The target was a phosphotransferase from Strongyloidea nematodes, and the sequence used may represent just one domain of it. The site was a mostly helical surface, with nonpolar and aromatic side chains interspersed with charged ones.

Target sequence: MISGMYMGELVRIVIEKLARKGVMFKGDATAISKAGCFATKHVSEVETELEEGGKEKSFPKTREILREIGVRNITDEDCLHVAYISASVSTRAAYLTAAAIAEVLNHMKRPFVTVGVDGSVYRFHPFFKRLLDEKITALIDSGVKVTFG

Starting design, a 93-residue minibinder: SSPKWERAREIVDSVPDPKLRKKLKKQLAKIEKLSESGPSSLSDVVVFIDAIFAFIFIMFDNITSKKELRLLIKLIKIFLELIEEAVDKVASN

Predicted starting complex, target first:
């Protein structure tokens, strides 16, 4: 299942565990422990900022998101970690979903297939959409032509 | 072996906790062996991807220091590149 709600919640759970271990947010897990506080749009925005950043990243958007959630002790390094945790979760989801779709398409043995993927993650997470579309195309048999609708 | 595998092994060797380091060395060796076999099918790629993310989440669950988290971030960068290579190899078959 690849719901945007599940992606954000998985990121939140990982970050909460790391904060409780004292490795993030100077050990303060209070704000990040609220279920649902890290949404699909946050996963997308954090990854976009990572992709757009340079060597001197201060992660202003990621910091703003965490502050809006209520996290008080936010370092630049915490923001980098949030970004890579988000990327790990979304990339895993994209690759596993692509493999599942490609398996179905390859077993259908149809030369022309239109793939319709819909959902808040696919529509509003451009890195996820790009990665998913690219890996479906890469994994289908050469005799299958796919169009993304 | 490629420079990416050498760098990954070096990072795992630098993990401070010896019990975690041993677990990660075993999992990295499994991933490397899957890569050497040369994924040739979709199911081979899924197994390879699963093994990489199993490593990542084992480390997330067992990290106790900022140093270990920094090491994991470096490994994630390498692993995402290795996944891309594996997918590209299968796509070119």
């Amino acid at each position: 299942m690849i719901s945007g709600m599940y992606m954000g919640e998985l990121v939140r759970i990982v970050i909460e565990k790391l904060a409780r271990k004292g490795v993030m947010f100077k050990g303060d897990a209070t704000a990040i422990s609220k279920a649902g506080c890290f949404a699909t749009k946050h996963v997308s925005e954090v990854e976009t900022e990572l992709e757009e950043g340079g060597k001197e990243k201060s992660f202003p958007k990621t910091r703003e998101i965490l502050r809006e959630i209520g996290v008080r002790n936010i370092t630049d390094e915490d923001c980098l970690h949030v970004a890579y945790i988000s990327a790990s979760v979304s990339t895993r989801a994209a690759y596993l979903t692509a493999a599942a779709i490609a398996e179905v398409l390859n077993h259908m043995k149809r030369p022309f297939v239109t793939v319709g993927v819909d959902g808040s993650v696919y529509r509003f997470h451009p890195f996820f959409k790009r990665l998913l579309d690219e890996k479906i195309t890469a994994l289908i048999d050469s005799g299958v032509k796919v169009t993304f609708g | 072996s490629s420079p990416k595998w050498e760098r990954a092994r070096e990072i795992v060797d630098s993990v401070p906790d010896p019990k975690l380091r041993k677990k990660l060395k075993k999992q990295l060796a499994k991933i490397e062996k899957l890569s050497e076999s040369g994924p040739s099918s979709l199911s081979d790629v899924v197994v390879f991807i699963d093994a990489i993310f199993a490593f990542i989440f084992i480390m997330f669950d067992n990290i106790t220091s900022k140093k270990e988290l920094r090491l994991l971030i470096k490994l994630i960068k390498i692993f995402l590149e290795l996944i891309e290579e594996a997918v590209d190899k299968v796509a070119s078959n």

All structures and changes in binding described here came from computer predictions, and none was observed experimentally. The binder met the target with its third and fourth helices and the loop between them. Helix 3 ran past target residues Y95, R92 and V14, the loop lay against the target's L18 and V23, and helix 4 returned along its H81, Y84 and T91. Each mutant was made from the current lead, meaning the best design up to that point.

## Mutant 1: I63V

Binder residue I63, in the connecting loop, rested against the target's L18 and V23. Shortening it to valine left predicted binding essentially unchanged, so the starting design remained the current lead. Valine still reached target V23 but lost L18, which suggests that the second contact contributed little.

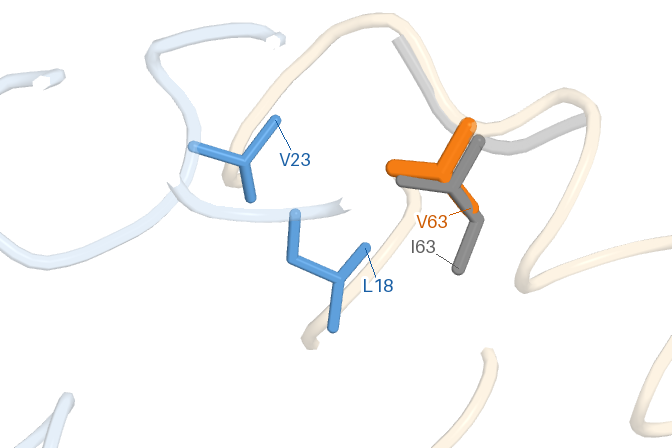
I63V beside target L18 and V23, with the old side chain in gray, the new one in orange and target residues in blue. The close-ups each come from a single predicted structure, whose polar contacts are dashed; the text goes by what most predictions agree on, which may be fewer bonds.

## Mutant 2: V46A

In binder helix 3, V46 only grazed the target's A99. With alanine there, predicted affinity increased, and this mutant became the current lead. A46 made no consistent target contact, although binder L42 now leaned on target K135. Alanine generally suits a helix better than valine, which branches right beside the backbone, so the benefit may have come from the helix itself.

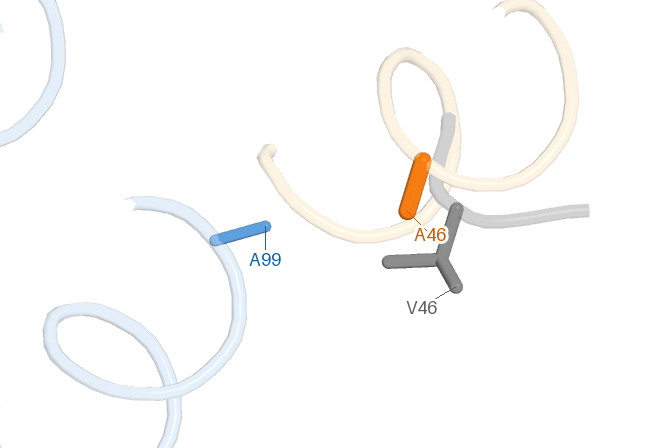
The V46A mutation with target residue A99.

## Mutant 3: I76L

I76, on binder helix 4, lay against the ring of target Y84 and was changed to its isomer leucine. Predicted binding was weaker, and the mutation was dropped. Leucine touched the same tyrosine, so the contacts alone did not explain the loss. Perhaps isoleucine's branching fitted the ring more closely.

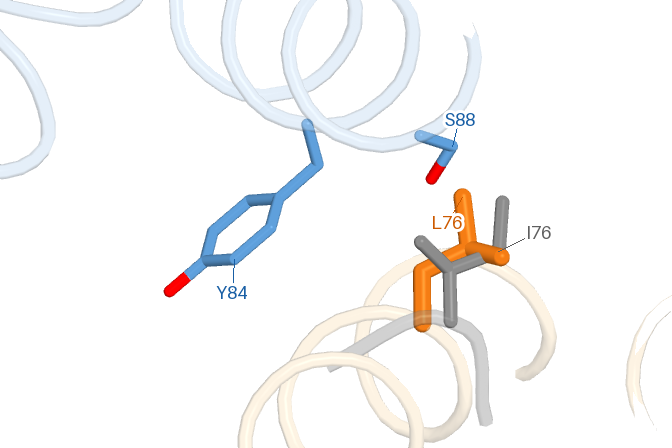
I76L shown with target Y84 and S88.

## Mutant 4: I83L

The same substitution was made farther along helix 4, where I83 contacted target T91 in the current lead. This mutant was inferior by the score, so I83 stayed. Leucine turned to target Y95 instead, and contacts shifted widely: binder I49, F60 and V87 gained nonpolar partners, while the salt bridge from binder E84 to target R130 and a backbone hydrogen bond from binder I63 to target K21 were among the losses. The change may have nudged the whole binder into a less favorable position.

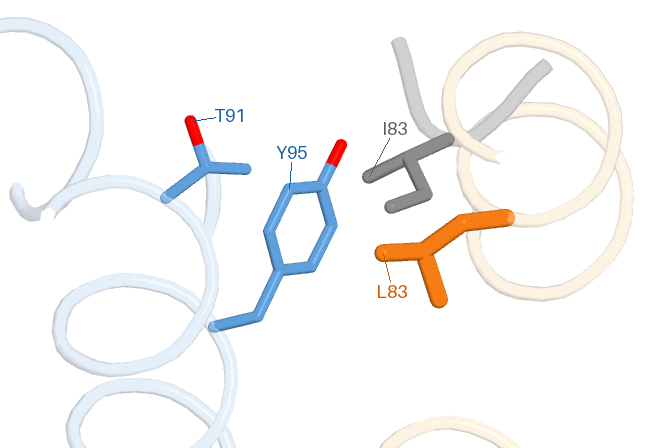
I83L alongside target T91 and Y95.

## Mutant 5: F53L

F53, on binder helix 3, sat against target S88 and R92. Predicted affinity decreased when leucine replaced it, and the current lead was kept. Leucine held on to target R92 alone, and binder L42 and L80 lost their contacts with target K135 and T91, respectively. A broad aromatic ring probably spanned this patch better than a shorter aliphatic side chain could.

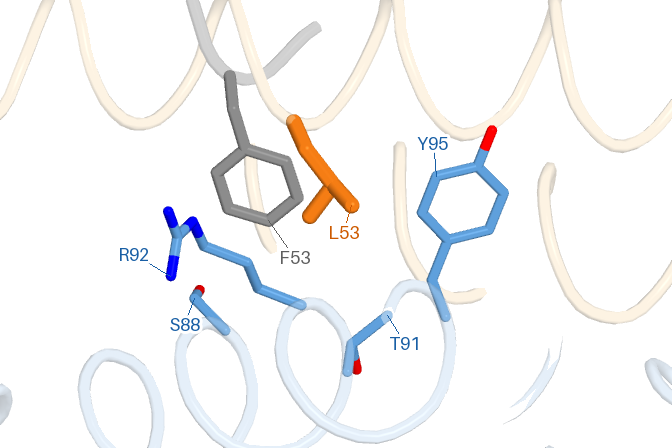
F53L among target S88, T91, R92 and Y95.

## Mutant 6: F60I

Near the end of binder helix 3, F60 touched target V14, K17 and L18. Exchanging it for isoleucine made predicted binding stronger, and F60I joined V46A in the current lead. I60 contacted only target V14, and binder I63 lost target L18, but binder L80 gained target S88 and binder E84 gained target F127. One interpretation is that removing the bulky ring let helix 4 settle more favorably.

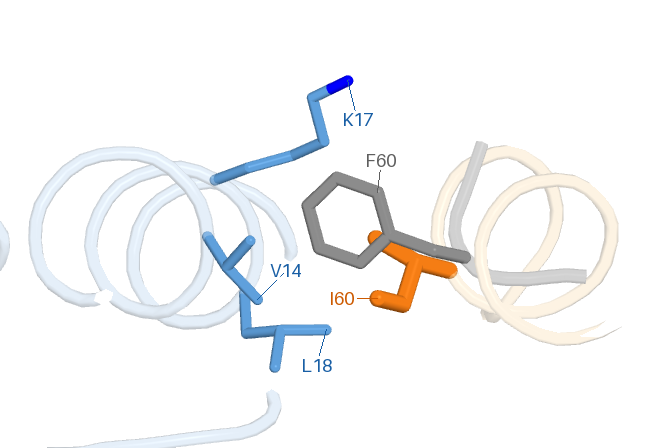
F60I next to target V14, K17 and L18.

## Mutant 7: I63P

The binder's loop residue I63, now touching only target V23, was changed to proline. Predicted binding was far weaker, and isoleucine was retained. The mutant could not be placed reliably on the target, leaving no contacts to interpret. Since valine had been tolerated, proline's constrained backbone and missing amide hydrogen may have disrupted the turn between the helices.

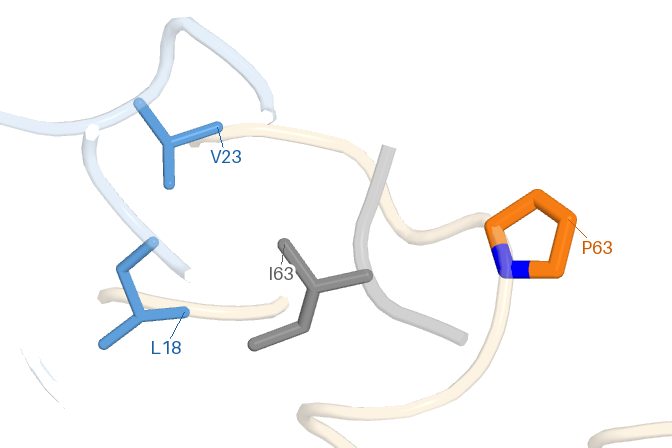
I63P superimposed on the earlier design's pose, with target L18 and V23.

## Mutant 8: L80F

L80, on binder helix 4, nestled among target Y84, A87, S88 and T91. The phenylalanine mutant proved inferior by the score and was set aside. Its ring kept the other partners but lost target Y84, while binder I76 and I83 came away from target Y84 and T91, respectively. The larger side chain likely propped its neighbors off the surface, a cost that a salt bridge from binder E84 to target K135 apparently did not repay.

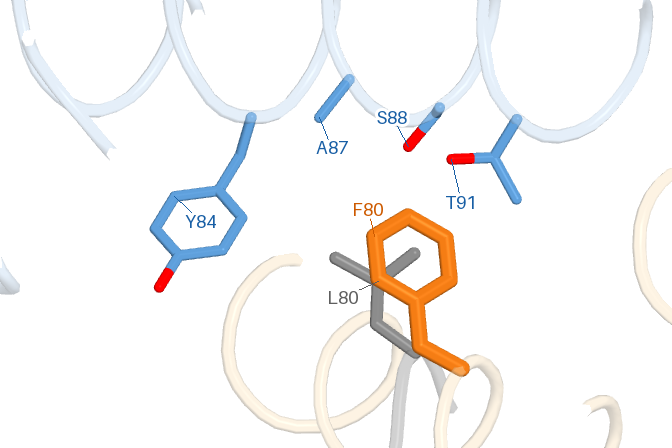
L80F with target Y84, A87, S88 and T91.

## Mutant 9: A46M

In the current lead, binder A46 touched target Y95 and made a backbone hydrogen bond to it. Methionine left predicted affinity about level, so alanine stayed. M46 reached both Y95 and A99 on the target, but the hydrogen bond disappeared, along with some packing by binder L42 and L80. Gains and losses may have cancelled. Both alanine and methionine favor helices, which fitted the idea that valine's drawback had been branching rather than size.

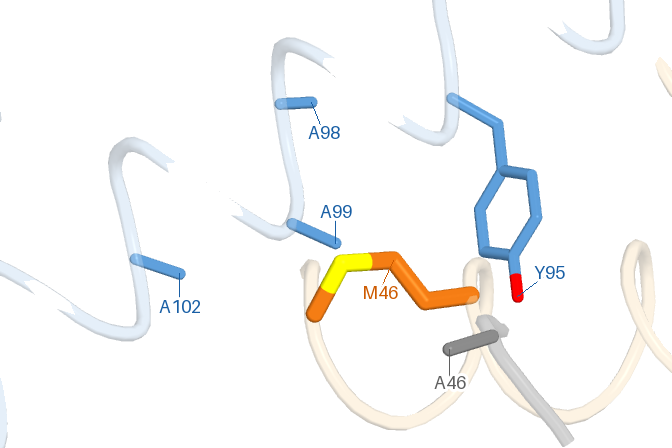
A46M near target Y95, A98, A99 and A102.

## Mutant 10: I76F

Binder I76, still against target Y84, was enlarged to phenylalanine. Predicted affinity decreased sharply, and the mutation was discarded. The ring left target Y84 for A87 and S88. Although binder L42 and I49 picked up contacts, binder I63 and L69 both lost target V23, suggesting that the added bulk lifted the loop end of the binder. Together with I76L, this pointed to a preference for isoleucine's particular shape.

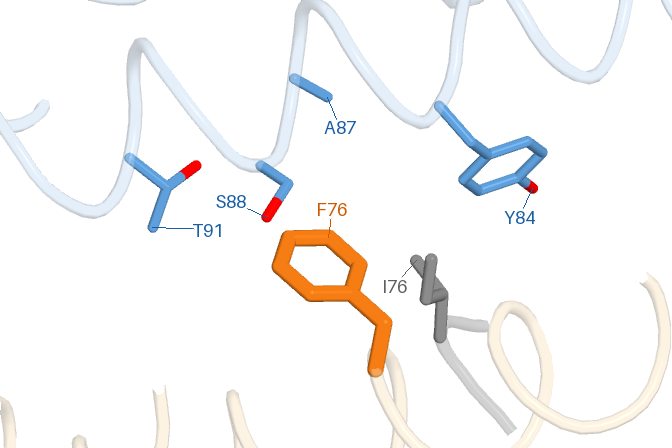
I76F beside target Y84, A87, S88 and T91.

## Mutant 11: K77N

Binder K77, on helix 4, also lay along target Y84. Asparagine gave weaker predicted binding and was not carried forward. N77 still touched that tyrosine, so no lost contact accounted for the result. Lysine's long hydrocarbon stem and positive charge can both suit an aromatic ring, and a short neutral amide may have been a poor substitute.

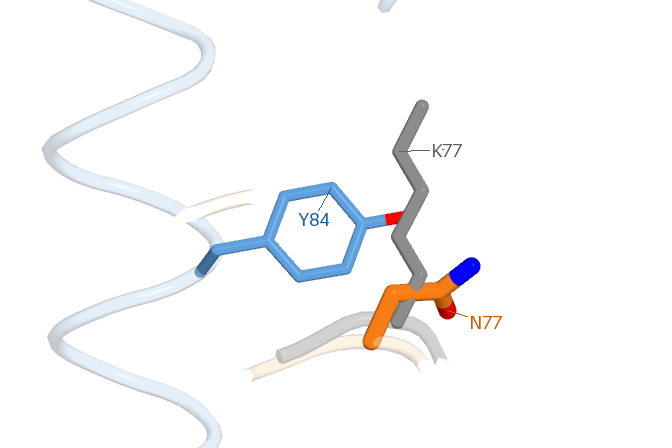
K77N and the target's Y84.

## Mutant 12: I73L and V87I

Two helix 4 residues changed together: I73, which contacted target H81 and Y84, and V87, which contacted target L131. The double mutant was far inferior by the score, and neither mutation was kept. No dependable binding arrangement emerged, so the cause remained unclear and could not be assigned to either change, conservative though both looked.

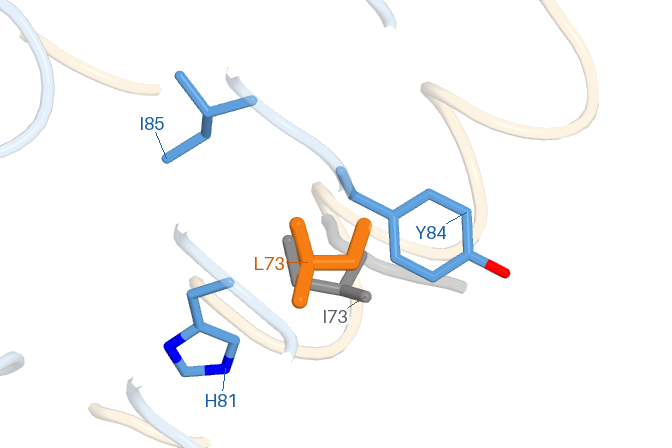
The I73L mutation with target H81, Y84 and I85.

## Mutant 13: L42W and F53W

Tryptophan went into two positions on binder helix 3. L42 had touched target L131 and K135 and made a backbone hydrogen bond to target Y95, while F53 had rested on target S88 and R92. Predicted affinity increased, and both mutations entered the current lead.

W42 covered target A98, A99 and A102, whose small side chains plausibly left room for a large ring. W53 kept the phenylalanine's partners, added target V89 and hydrogen-bonded to the backbone of target S88. This seemingly outweighed helix 4's lost contacts with target F127, R130 and L131, although neither tryptophan could be credited separately.

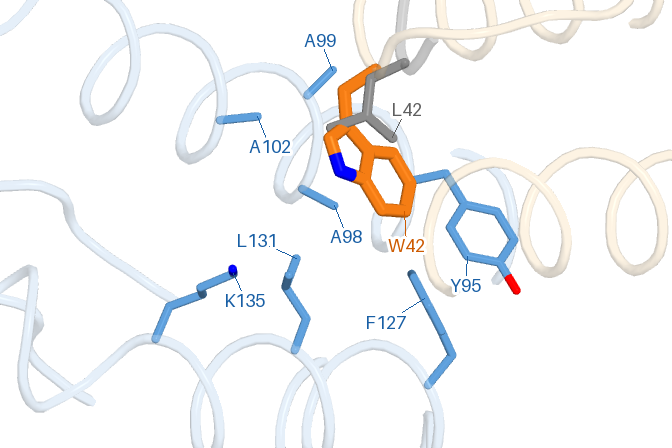
L42W among target Y95, A98, A99, A102, F127, L131 and K135.

## Mutant 14: R70L and I73V

On binder helix 4, R70 formed a salt bridge with target E77, and I73 sat against target H81 and Y84. With leucine and valine in their places, predicted binding was much weaker, and the current lead stood. L70 merely brushed target H81, whereas V73 kept both partners. Losing the charge pair was a plausible cause, but looser packing by the shorter valine could also have contributed.

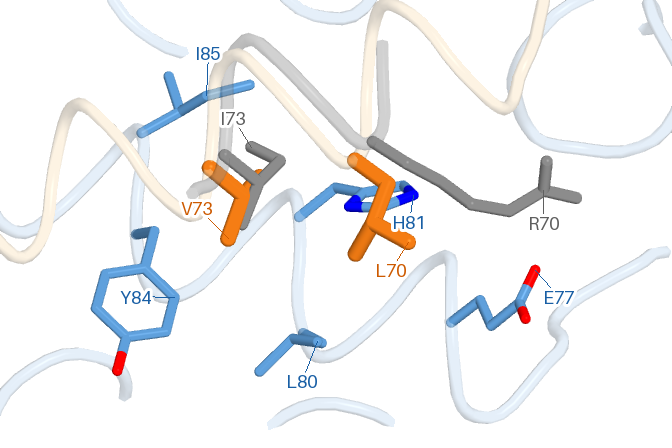
R70L and I73V facing target E77, L80, H81, Y84 and I85.

## Mutant 15: F57M

By this point F57, on binder helix 3, made only glancing contact with target L10 and V14. The methionine mutant was superior by the score and became the current lead. M57 had no persistent target contact itself. However, binder W53 now reached target L10 while giving up its hydrogen bond, and binder W42 and L80 gained target K135 and Y84, respectively. A flexible side chain one turn from W53 may have given that ring room to settle.

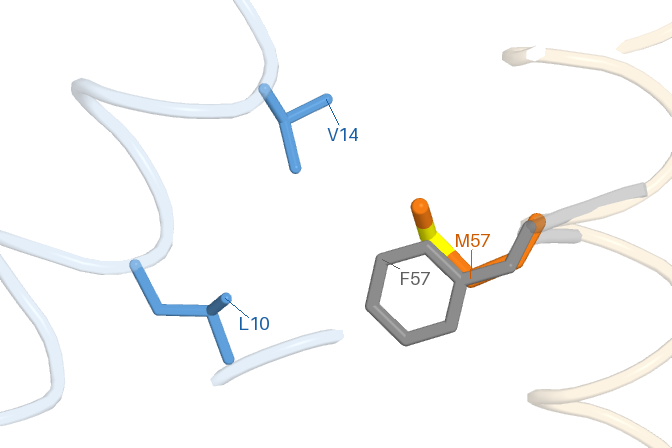
F57M shown with target L10 and V14.

## Mutant 16: W53Q

Binder W53, which spread across target L10, S88, V89 and R92, was changed to glutamine. A large decrease in predicted affinity followed, so tryptophan stayed. Q53 touched only target R92, and binder W42 lost target A98. A new salt bridge from binder D50 to target R92 did not make up the difference. As with F53L, the likely problem was the loss of a wide aromatic surface.

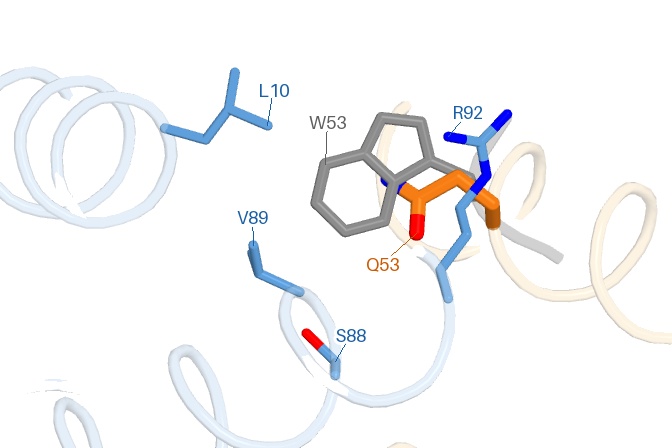
W53Q against target L10, S88, V89 and R92.

## Mutant 17: L69Y

L69, early in binder helix 4, was tucked among target L18, V23, M24 and H81. Tyrosine made predicted binding far weaker and was rejected. Yet Y69 kept all those partners, added target E77 and formed hydrogen bonds with target D78 and H81, so the contacts offered no explanation. Crowding, or the cost of burying a hydroxyl in a largely nonpolar pocket, may have outweighed the additions.

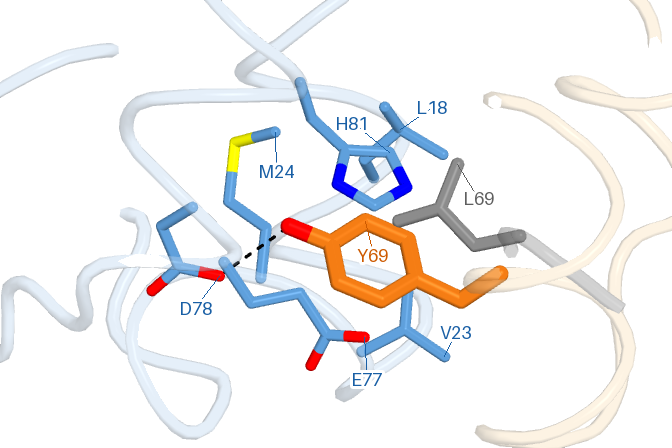
L69Y surrounded by target L18, V23, M24, E77, D78 and H81.

## The best design and what the predictions favored

The best design was mutant 15, carrying L42W, V46A, F53W, F57M and F60I, all on helix 3. Its predicted binding was far stronger than that of the starting design, and its interface was modelled with confidence.

Final sequence: SSPKWERAREIVDSVPDPKLRKKLKKQLAKIEKLSESGPSSWSDVAVFIDAIWAFIMIMIDNITSKKELRLLIKLIKIFLELIEEAVDKVASN

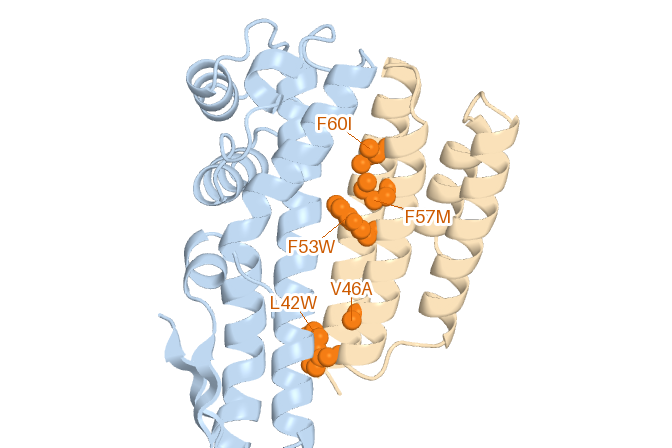
The final complex, with the target in pale blue, the binder in pale orange and side chains that differ from the start as orange spheres.

On binder helix 3, the predictions favored a pair of large aromatics: W42 over the target's alanine patch, and W53 across its L10, S88, V89 and R92. Around them, they preferred methionine at 57 and isoleucine at 60 to phenylalanine, and a helix-friendly residue such as alanine at 46. In the loop, position 63 accepted isoleucine or valine against target V23.

On binder helix 4, they favored the original residues: L69 in the nonpolar pocket, I76 and K77 on target Y84, and L80 and I83 by target T91. Keeping binder R70 paired with target E77, and binder I73 against target H81 and Y84, also looked prudent, though those positions were changed only in double mutants. The changes to avoid, by these predictions, were aromatic rings at binder positions 69, 76 and 80, leucine at 76 or 83, a short amide at 77, proline at 63 and removal of the ring at 53.